Q: The target is bacterial adenylyl-sulfate kinase: MTTIILIAGSPGSGKTTISHILKERLGNTPMIDFGRLREFHLKPDWSNENKKEEQMAFENLLHILDNYGKHGYEYVIINDLKDERIQNFPDVFSGSFKIFTLVLDDDVLPRRMKDSTRDSGFTDIEAASKWNKQVKGRDTVMNEFKIDNSHSDPEKTADEILSKLSN

The starting nanobody, numbered sequentially along its chain, is: QVQLVESGGGLVQAGGSLRLSCAASGITLSPYTLAWYRQDPGKQRALVARIDDGGITDYDDSVKGRFTISRDNAKNTVHLQMNSLKPEDTAVYYCNAVHSIVFKGYWGQGTQVTVSS

The predicted pose of the binder on its target:
């Protein structure tokens, strides 16, 4: 039985770093960056005002997950889904899954984004901060864990996620 | 209105059997992947068994060999035959159906299974 691991959170929350650590620790399990999947066939609308391209990529993702399940992979990691997709995942996927939404303290996210991009516009950081506050404030959805990545050693965050996979 | 309605839960002694049924109205189940999930108090829902639209099944390791999922497309139902029940099988069991092409899904309201020692 294949378990889908969704690594979620705002830009700057550490999704990519954590996903790579988990991939290695789980024996180099398949990992899908949804943003890269969107780039594969169509020109992405990163504003998401036109949802047709993102919808096609998401349907393709679900078919890819079904194929990995048929081939007996133990885990598949997905990152870079928008929060609307995270909240709806229990209603569109009939399989085993767990959701790990990385959350940051309100002051930590802007500092991390400034350190990593130096020339990030205030609007990009503001949008990421709004996203982070939204996911912190909303109720958890089915099979979701909110994981504090504010003070992280990335290995410690990965340890917490791995412990919740075992349960 | 689409509805999935579970039945067949209840109290049973350890070692006994139950057969859960899930009847659908408002949709035809044949193009759907069907599943049974369980939820313990204070825990997340976990997949127990699934059966795709082609009849391919998959089971959680803890129930393999004891539980059997089946579908009856003519009666528009999915079933879970639960044999050799253990106290740790005590949970609320949920029926789930997700369309295999358009990925629209539905949940039942759940049925309690209680296994006494």
């Amino acid at each position: 039985m294949t378990t889908i691991i969704l690594i979620a959170g705002s830009p700057g929350s550490g999704k990519t770093t954590i996903s790579h650590i988990l991939k290695e620790r789980l024996g180099n399990t398949p990992m899908i960056d949804f943003g890269r999947l969107r780039e594969f066939h169509l020109k992405p609308d990163w504003s998401n005002e036109n949802k047709k391209e993102e919808q096609m990529a998401f349907e393709n993702l679900l078919h890819i997950l079904d194929n990995y399940g048929k081939h007996g992979y133990e885990y598949v990691i997905i990152n870079d889904l928008k929060d609307e997709r995270i909240q709806n995942f229990p209603d569109v996927f009939s399989g085993s899954f767990k959701i790990f939404t990385l959350v940051l303290d309100d002051d930590v996210l802007p500092r991390r984004m400034k350190d990593s991009t130096r020339d990030s516009g205030f609007t990009d950081i503001e949008a990421a901060s709004k996203w982070n506050k939204q996911v912190k404030g909303r109720d958890t959805v089915m099979n979701e864990f909110k994981i504090d990545n504010s003070h992280s050693d990335p290995e410690k965050t990965a340890d917490e996620i791995l412990s919740k996979l075992s349960n | 209105q689409v509805q999935l309605v579970e039945s067949g839960g209840g109290l049973v002694q350890a070692g006994g059997s139950l057969r859960l049924s899930c009847a659908a109205s408002g949709i035809t189940l044949s193009p759907y992947t069907l599943a049974w999930y369980r939820q313990d108090p204070g825990k997340q829902r976990a997949l127990v068994a699934r059966i795709d639209d082609g009849g391919i099944t998959d089971y959680d390791d803890s129930v393999k060999g004891r539980f059997t999922i089946s579908r009856d497309n003519a009666k528009n139902t999915v079933h879970l035959q639960m044999n050799s029940l253990k106290p740790e099988d005590t949970a609320v069991y949920y029926c789930n159906a997700v369309h295999s092409i358009v990925f629209k899904g539905y949940w039942g309201q759940g049925t309690q299974v209680t296994v006494s020692s």

A: All the structures and binding outcomes here come from computation, not measurement.

Q: Binder A35, in CDR1, only grazes target S94. Is A35L predicted to improve binding, or is it a liability?

A: It's a serious liability. The leucine rests against target S94, but binder N96 loses its hydrogen bond to that serine. The extra bulk probably crowds this spot.

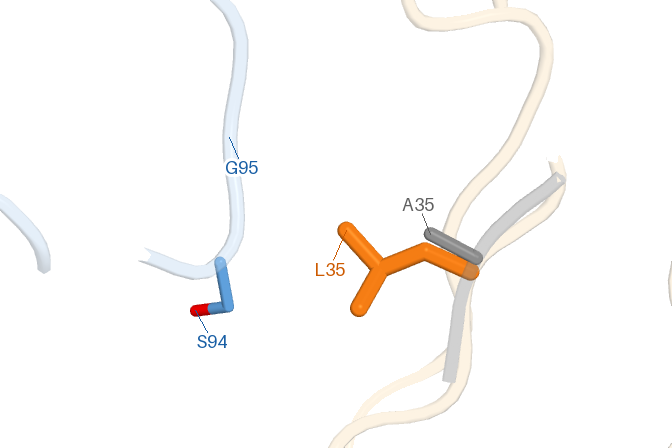
A35L near target S94 and G95, with the old side chain gray, the new one orange and target residues blue. Dashes in these pictures mark polar contacts in a single prediction; some don't hold up in repeat predictions, and the text doesn't count them.

Q: Binder G105, in CDR3, makes a backbone-to-backbone hydrogen bond with target D91. Would the G105S mutant bind more weakly than the working design, or more strongly?

A: Much more weakly, by prediction. No reliable binding arrangement emerges. Such a close backbone approach may leave no room for a side chain, or may need a conformation that favors glycine.

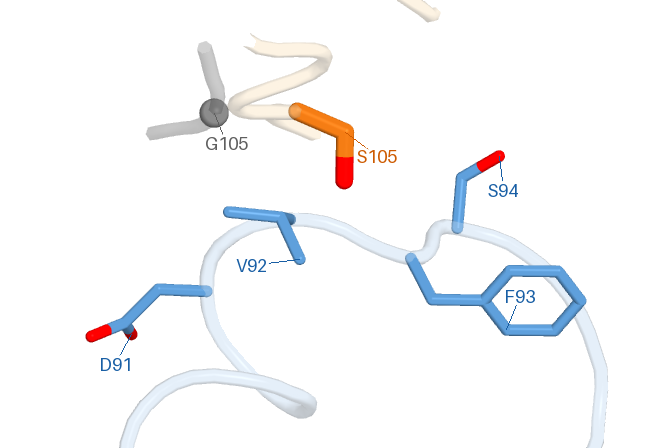
G105S beside target D91, V92, F93 and S94.

Q: Binder D58 touches target M1, and binder F103 lies against L62 and H63 on a target helix. Is D58L+F103L expected to be better, worse or the same?

A: Worse. Binder L58 still meets target M1, while L103 contacts target F58, L62 and V92 but leaves H63. At target S94, binder R50 gains packing and N96 loses its hydrogen bond. Losing the aromatic ring may matter, though either replacement could be responsible.

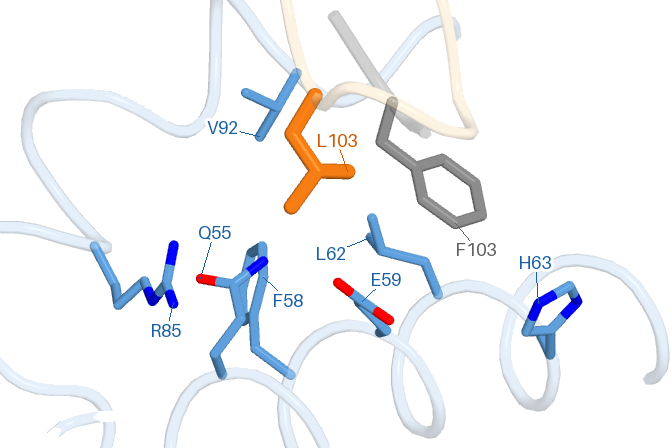
F103L among target residues including F58, L62, H63 and V92.

Q: Binder I101, in CDR3, just brushes target H63. Is predicted binding lower or higher after I101S?

A: Higher, so I101S enters the working design. The serine has no consistent target contact, so contacts don't explain the gain. A small polar residue may simply suit an exposed loop position better.

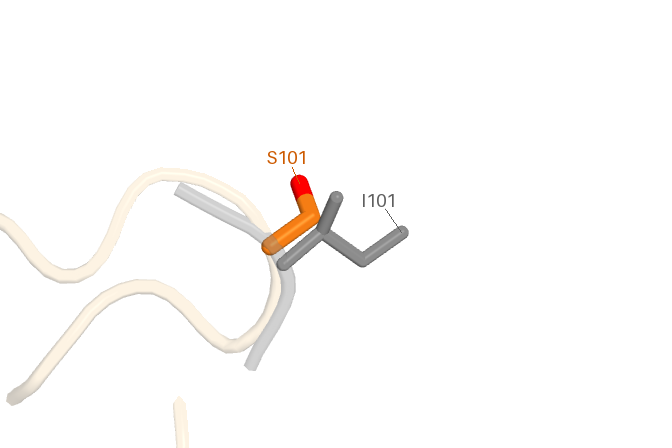
I101S, with no target residue near enough to be drawn.

Q: Binder D52, in CDR2, skims target K70, and binder F103 now sits against target E59, L62 and H63. Does D52S+F103Y help modelled binding, or hurt it?

A: It hurts badly. S52 makes no lasting contact, while Y103 touches target L62 and hydrogen-bonds to H63 but leaves E59. Removing a negative charge near a lysine and adding a hydroxyl to the ring could both contribute.

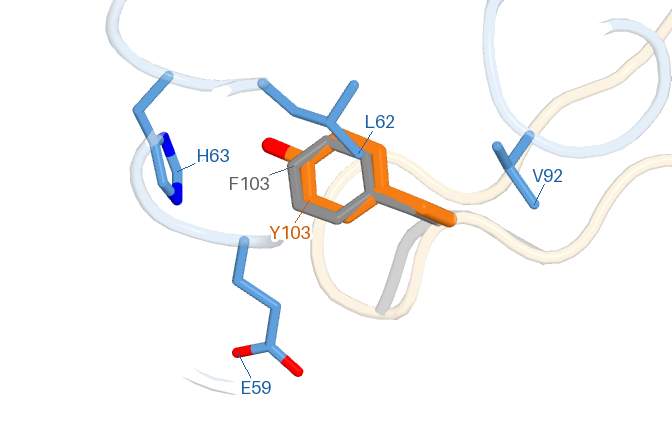
F103Y with target E59, L62, H63 and V92.

Q: Binder T33, in CDR1, leans on target S94, and binder G105 bonds to the backbone of target D91. Would T33D+G105A bind more weakly or more strongly?

A: Far more weakly, the prediction suggests, and the nanobody cannot be placed with confidence. A charge beside target S94 or a methyl group near D91 might be the obstacle, but this pair doesn't separate them.

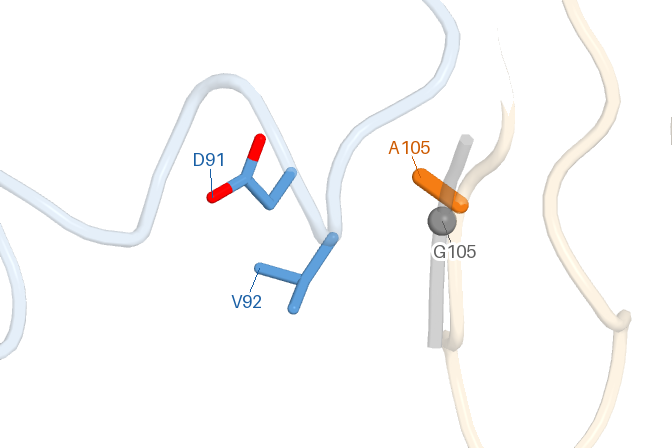
G105A next to target D91 and V92.

Q: Take F103Y alone, changing the ring that meets target E59, L62 and H63. Is computed binding better, worse or the same?

A: Worse. Tyrosine keeps target L62 and H63 and adds a hydrogen bond to H63, but loses E59. That bond probably fails to repay the cost of fitting a hydroxyl against the helix. The larger drop with D52S+F103Y suggests that D52S carries its own penalty there.

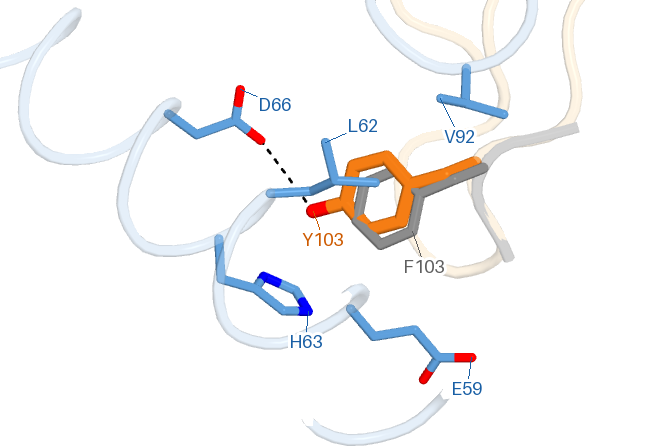
F103Y alongside target E59, L62, H63, D66 and V92.

Q: Is predicted binding lower or higher after G105A alone, at the glycine bonded to target D91?

A: Much lower, with no dependable placement on the target. Even a methyl group seems too much here, which would suffice to explain the result for T33D+G105A.

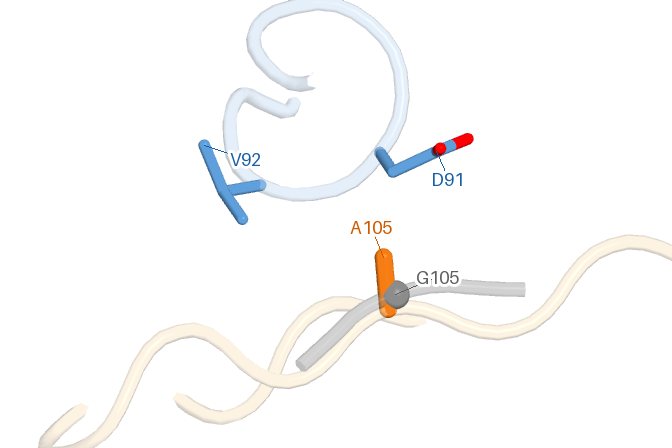
G105A with target D91 and V92.

Q: F103P+G105L changes both the ring against target E59, L62 and H63 and the glycine bonded to target D91. Is it a predicted improvement or a liability?

A: A major liability, and no trustworthy complex emerges. Proline removes the ring and restricts the loop, while leucine adds bulk where even alanine seems not to fit. Their separate effects are unresolved.

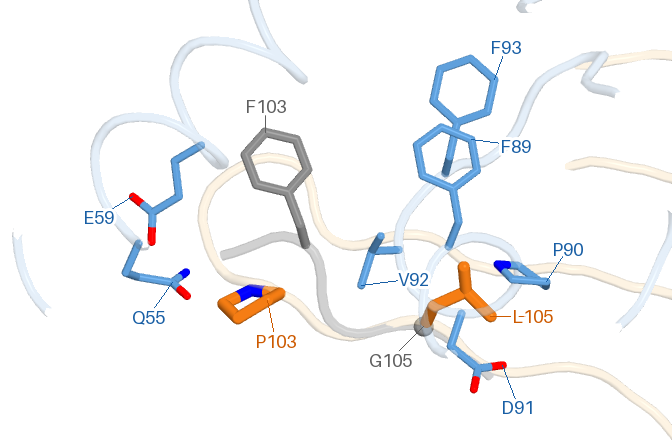
F103P+G105L laid onto the earlier design's pose, near target residues including E59, P90, D91 and V92.

Q: In CDR3, binder N96 hydrogen-bonds to target S94, while binder V102 has no regular target partner. Would N96L+V102T bind more weakly or more strongly?

A: More strongly, as modelled, and both replacements join I101S in the working design. Binder L96 packs against target S94, and T102 still has no steady contact. Binder Y37 gains a hydrogen bond to the S94 backbone, while R50 loses its own and T33 loses its packing there. Nonpolar packing with rearranged hydrogen bonds may suit this target loop, but neither replacement can be credited alone.

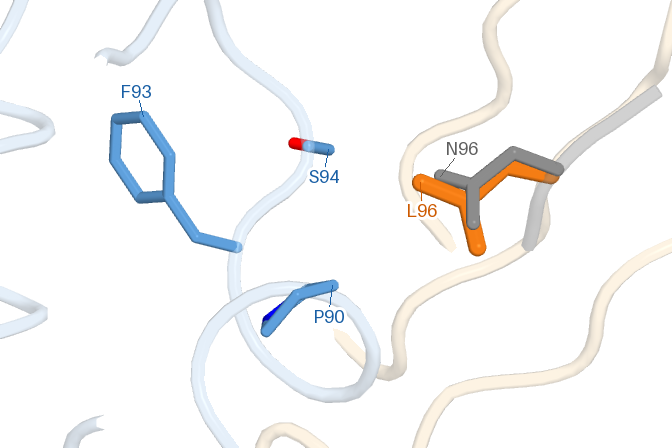
N96L near target P90, F93 and S94.

Q: Binder R50, in CDR2, forms a salt bridge with target D66. Is R50K expected to be better, worse or the same?

A: About the same, so R50 stays. Lysine only grazes target D66, S94 and G95, while binder T33 regains its packing with S94 and binder D60 meets target M1. The retained positive charge and these new contacts may offset the lost bridge.

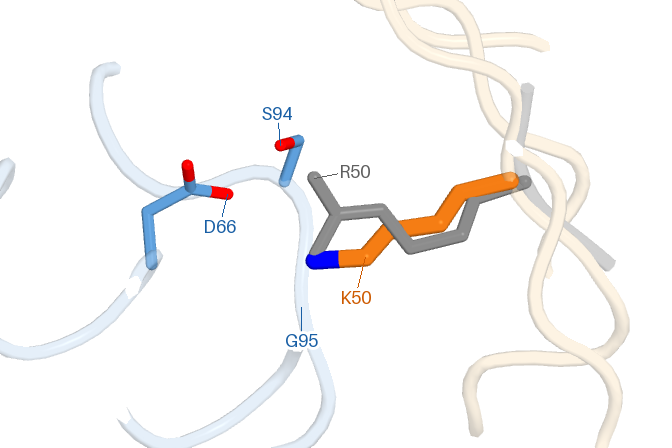
R50K with target D66, S94 and G95.

Q: With binder R50 paired to target D66 and binder D58 touching target M1, is computed binding lower or higher after R50Q+D58G?

A: Far lower. Glutamine loses the salt bridge and merely brushes target S94 and G95, and glycine has no stable contact. Losing the positive charge is a plausible cause, although glycine could also loosen the binder's strand.

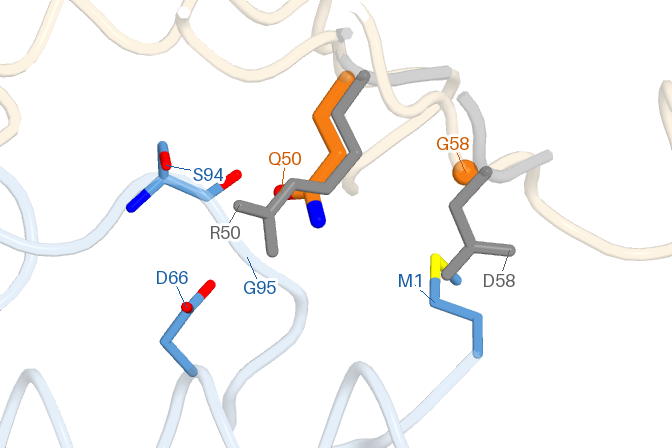
R50Q+D58G near target M1, D66, S94 and G95.

Q: Does D58F, at that same contact with target M1, improve predicted binding or impair it?

A: It impairs it. The ring hardly reaches M1, and binder R50 loses its salt bridge with target D66 and settles against S94. A bulky neighbor may disturb the arginine's position.

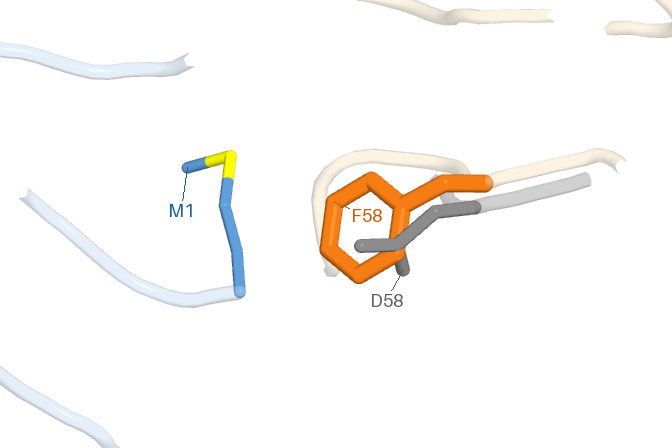
D58F beside target M1.

Q: Would D58S, putting a smaller side chain against target M1, bind more weakly or more strongly?

A: Probably neither. The predictions are roughly equal, and D58 stays. Serine keeps the M1 contact, and binder R50 gains a hydrogen bond to target S94. The negative charge at binder position 58 therefore seems dispensable.

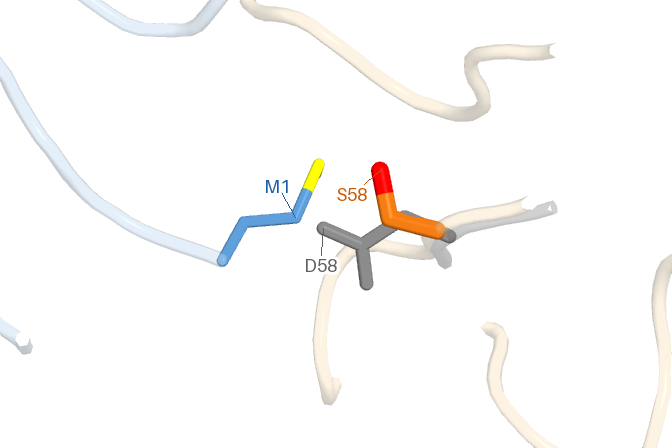
D58S beside target M1.

Q: Binder A35 lightly touches target S94, and binder L96 packs against it. Is modelled binding better, worse or the same with A35T+L96P?

A: Much worse. T35 meets target S94, but P96 has no steady contact. Hydrogen bonds from binder Y37, G105 and W107 to the backbones of target S94, D91 and P90, respectively, all disappear. Proline may distort the base of CDR3, and threonine may add crowding.

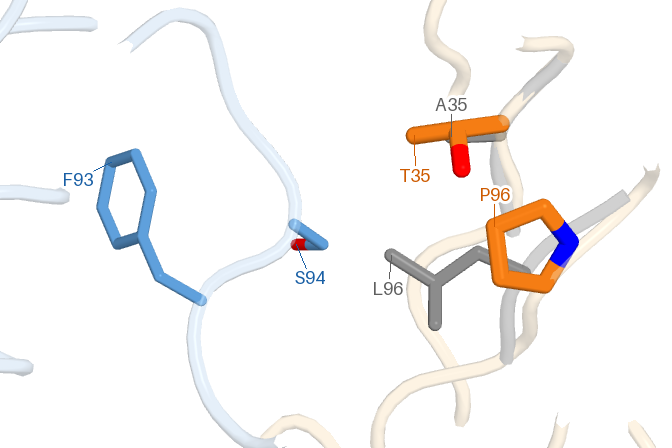
A35T+L96P near target F93 and S94.

Q: Binder T33 now only skims target S94, as binder K104 does target D91. Is predicted binding lower or higher after T33P+K104E?

A: Much lower, with no reliable structure from which to read contacts. Glutamate might repel target D91, or proline might reshape CDR1.

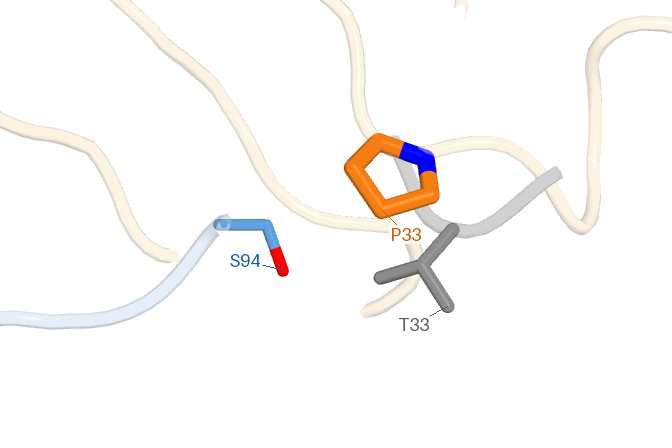
T33P next to target S94.

Q: In the working design carrying N96L+V102T, binder G105 still bonds to the backbone of target D91. Is G105A a predicted gain here, or a liability?

A: A severe liability, again leaving the binding arrangement uncertain. The apparent need for glycine persists despite the nearby replacements.

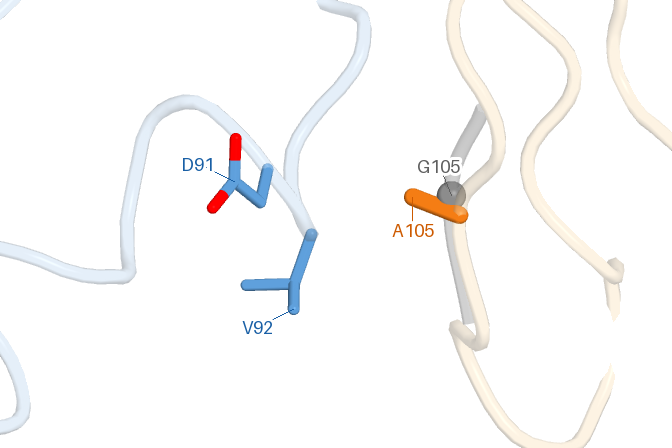
G105A alongside target D91 and V92.

Q: Which design comes out best overall?

A: The one carrying N96L+I101S+V102T. It is predicted to bind far better than the starting nanobody, and its interface is modelled with confidence. Its sequence is: QVQLVESGGGLVQAGGSLRLSCAASGITLSPYTLAWYRQDPGKQRALVARIDDGGITDYDDSVKGRFTISRDNAKNTVHLQMNSLKPEDTAVYYCLAVHSSTFKGYWGQGTQVTVSS

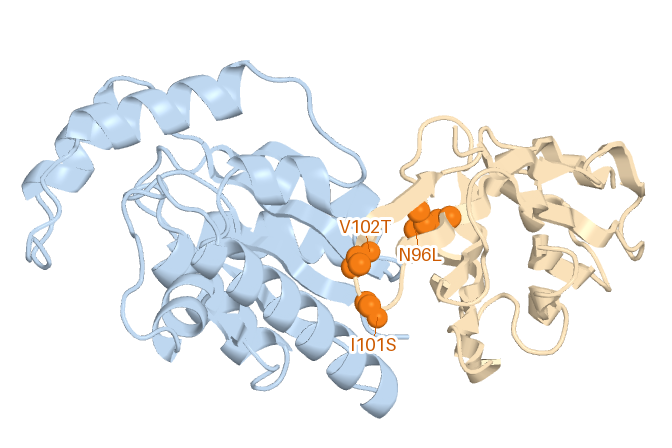
The whole final complex, with the target pale blue, the binder pale orange and the side chains that differ from the start as orange spheres.

Q: What does this target want from a binder?

A: The predictions favor a close fit along target P90 to S96. Binder G105 pairs with the backbone of target D91, and binder W107 hydrogen-bonds to target P90 and D91. Nonpolar binder L96 and V98 lie against target S94, while binder Y37 bonds to the backbones of target S94 and G95. The framework extends this surface: binder Y37, R45 and W107 meet target M142, Q44 meets target N143 and F145, and L47 meets target M1, G95 and S96. These framework roles, like that of V98, rest on modelled contacts alone.

Against the target helix, the predictions favor phenylalanine at binder position 103 and a positive side chain at 50, near target D66. Elsewhere on the binder they favor alanine at 35, aspartate or serine at 58, serine over isoleucine at 101, and leucine at 96 together with threonine at 102.

They most consistently disfavor replacing binder G105, and also count against leucine at 35, tyrosine at 103 and phenylalanine at 58. Every mutant that adds a proline is predicted to bind much worse too, though each carries a second replacement that may share the blame.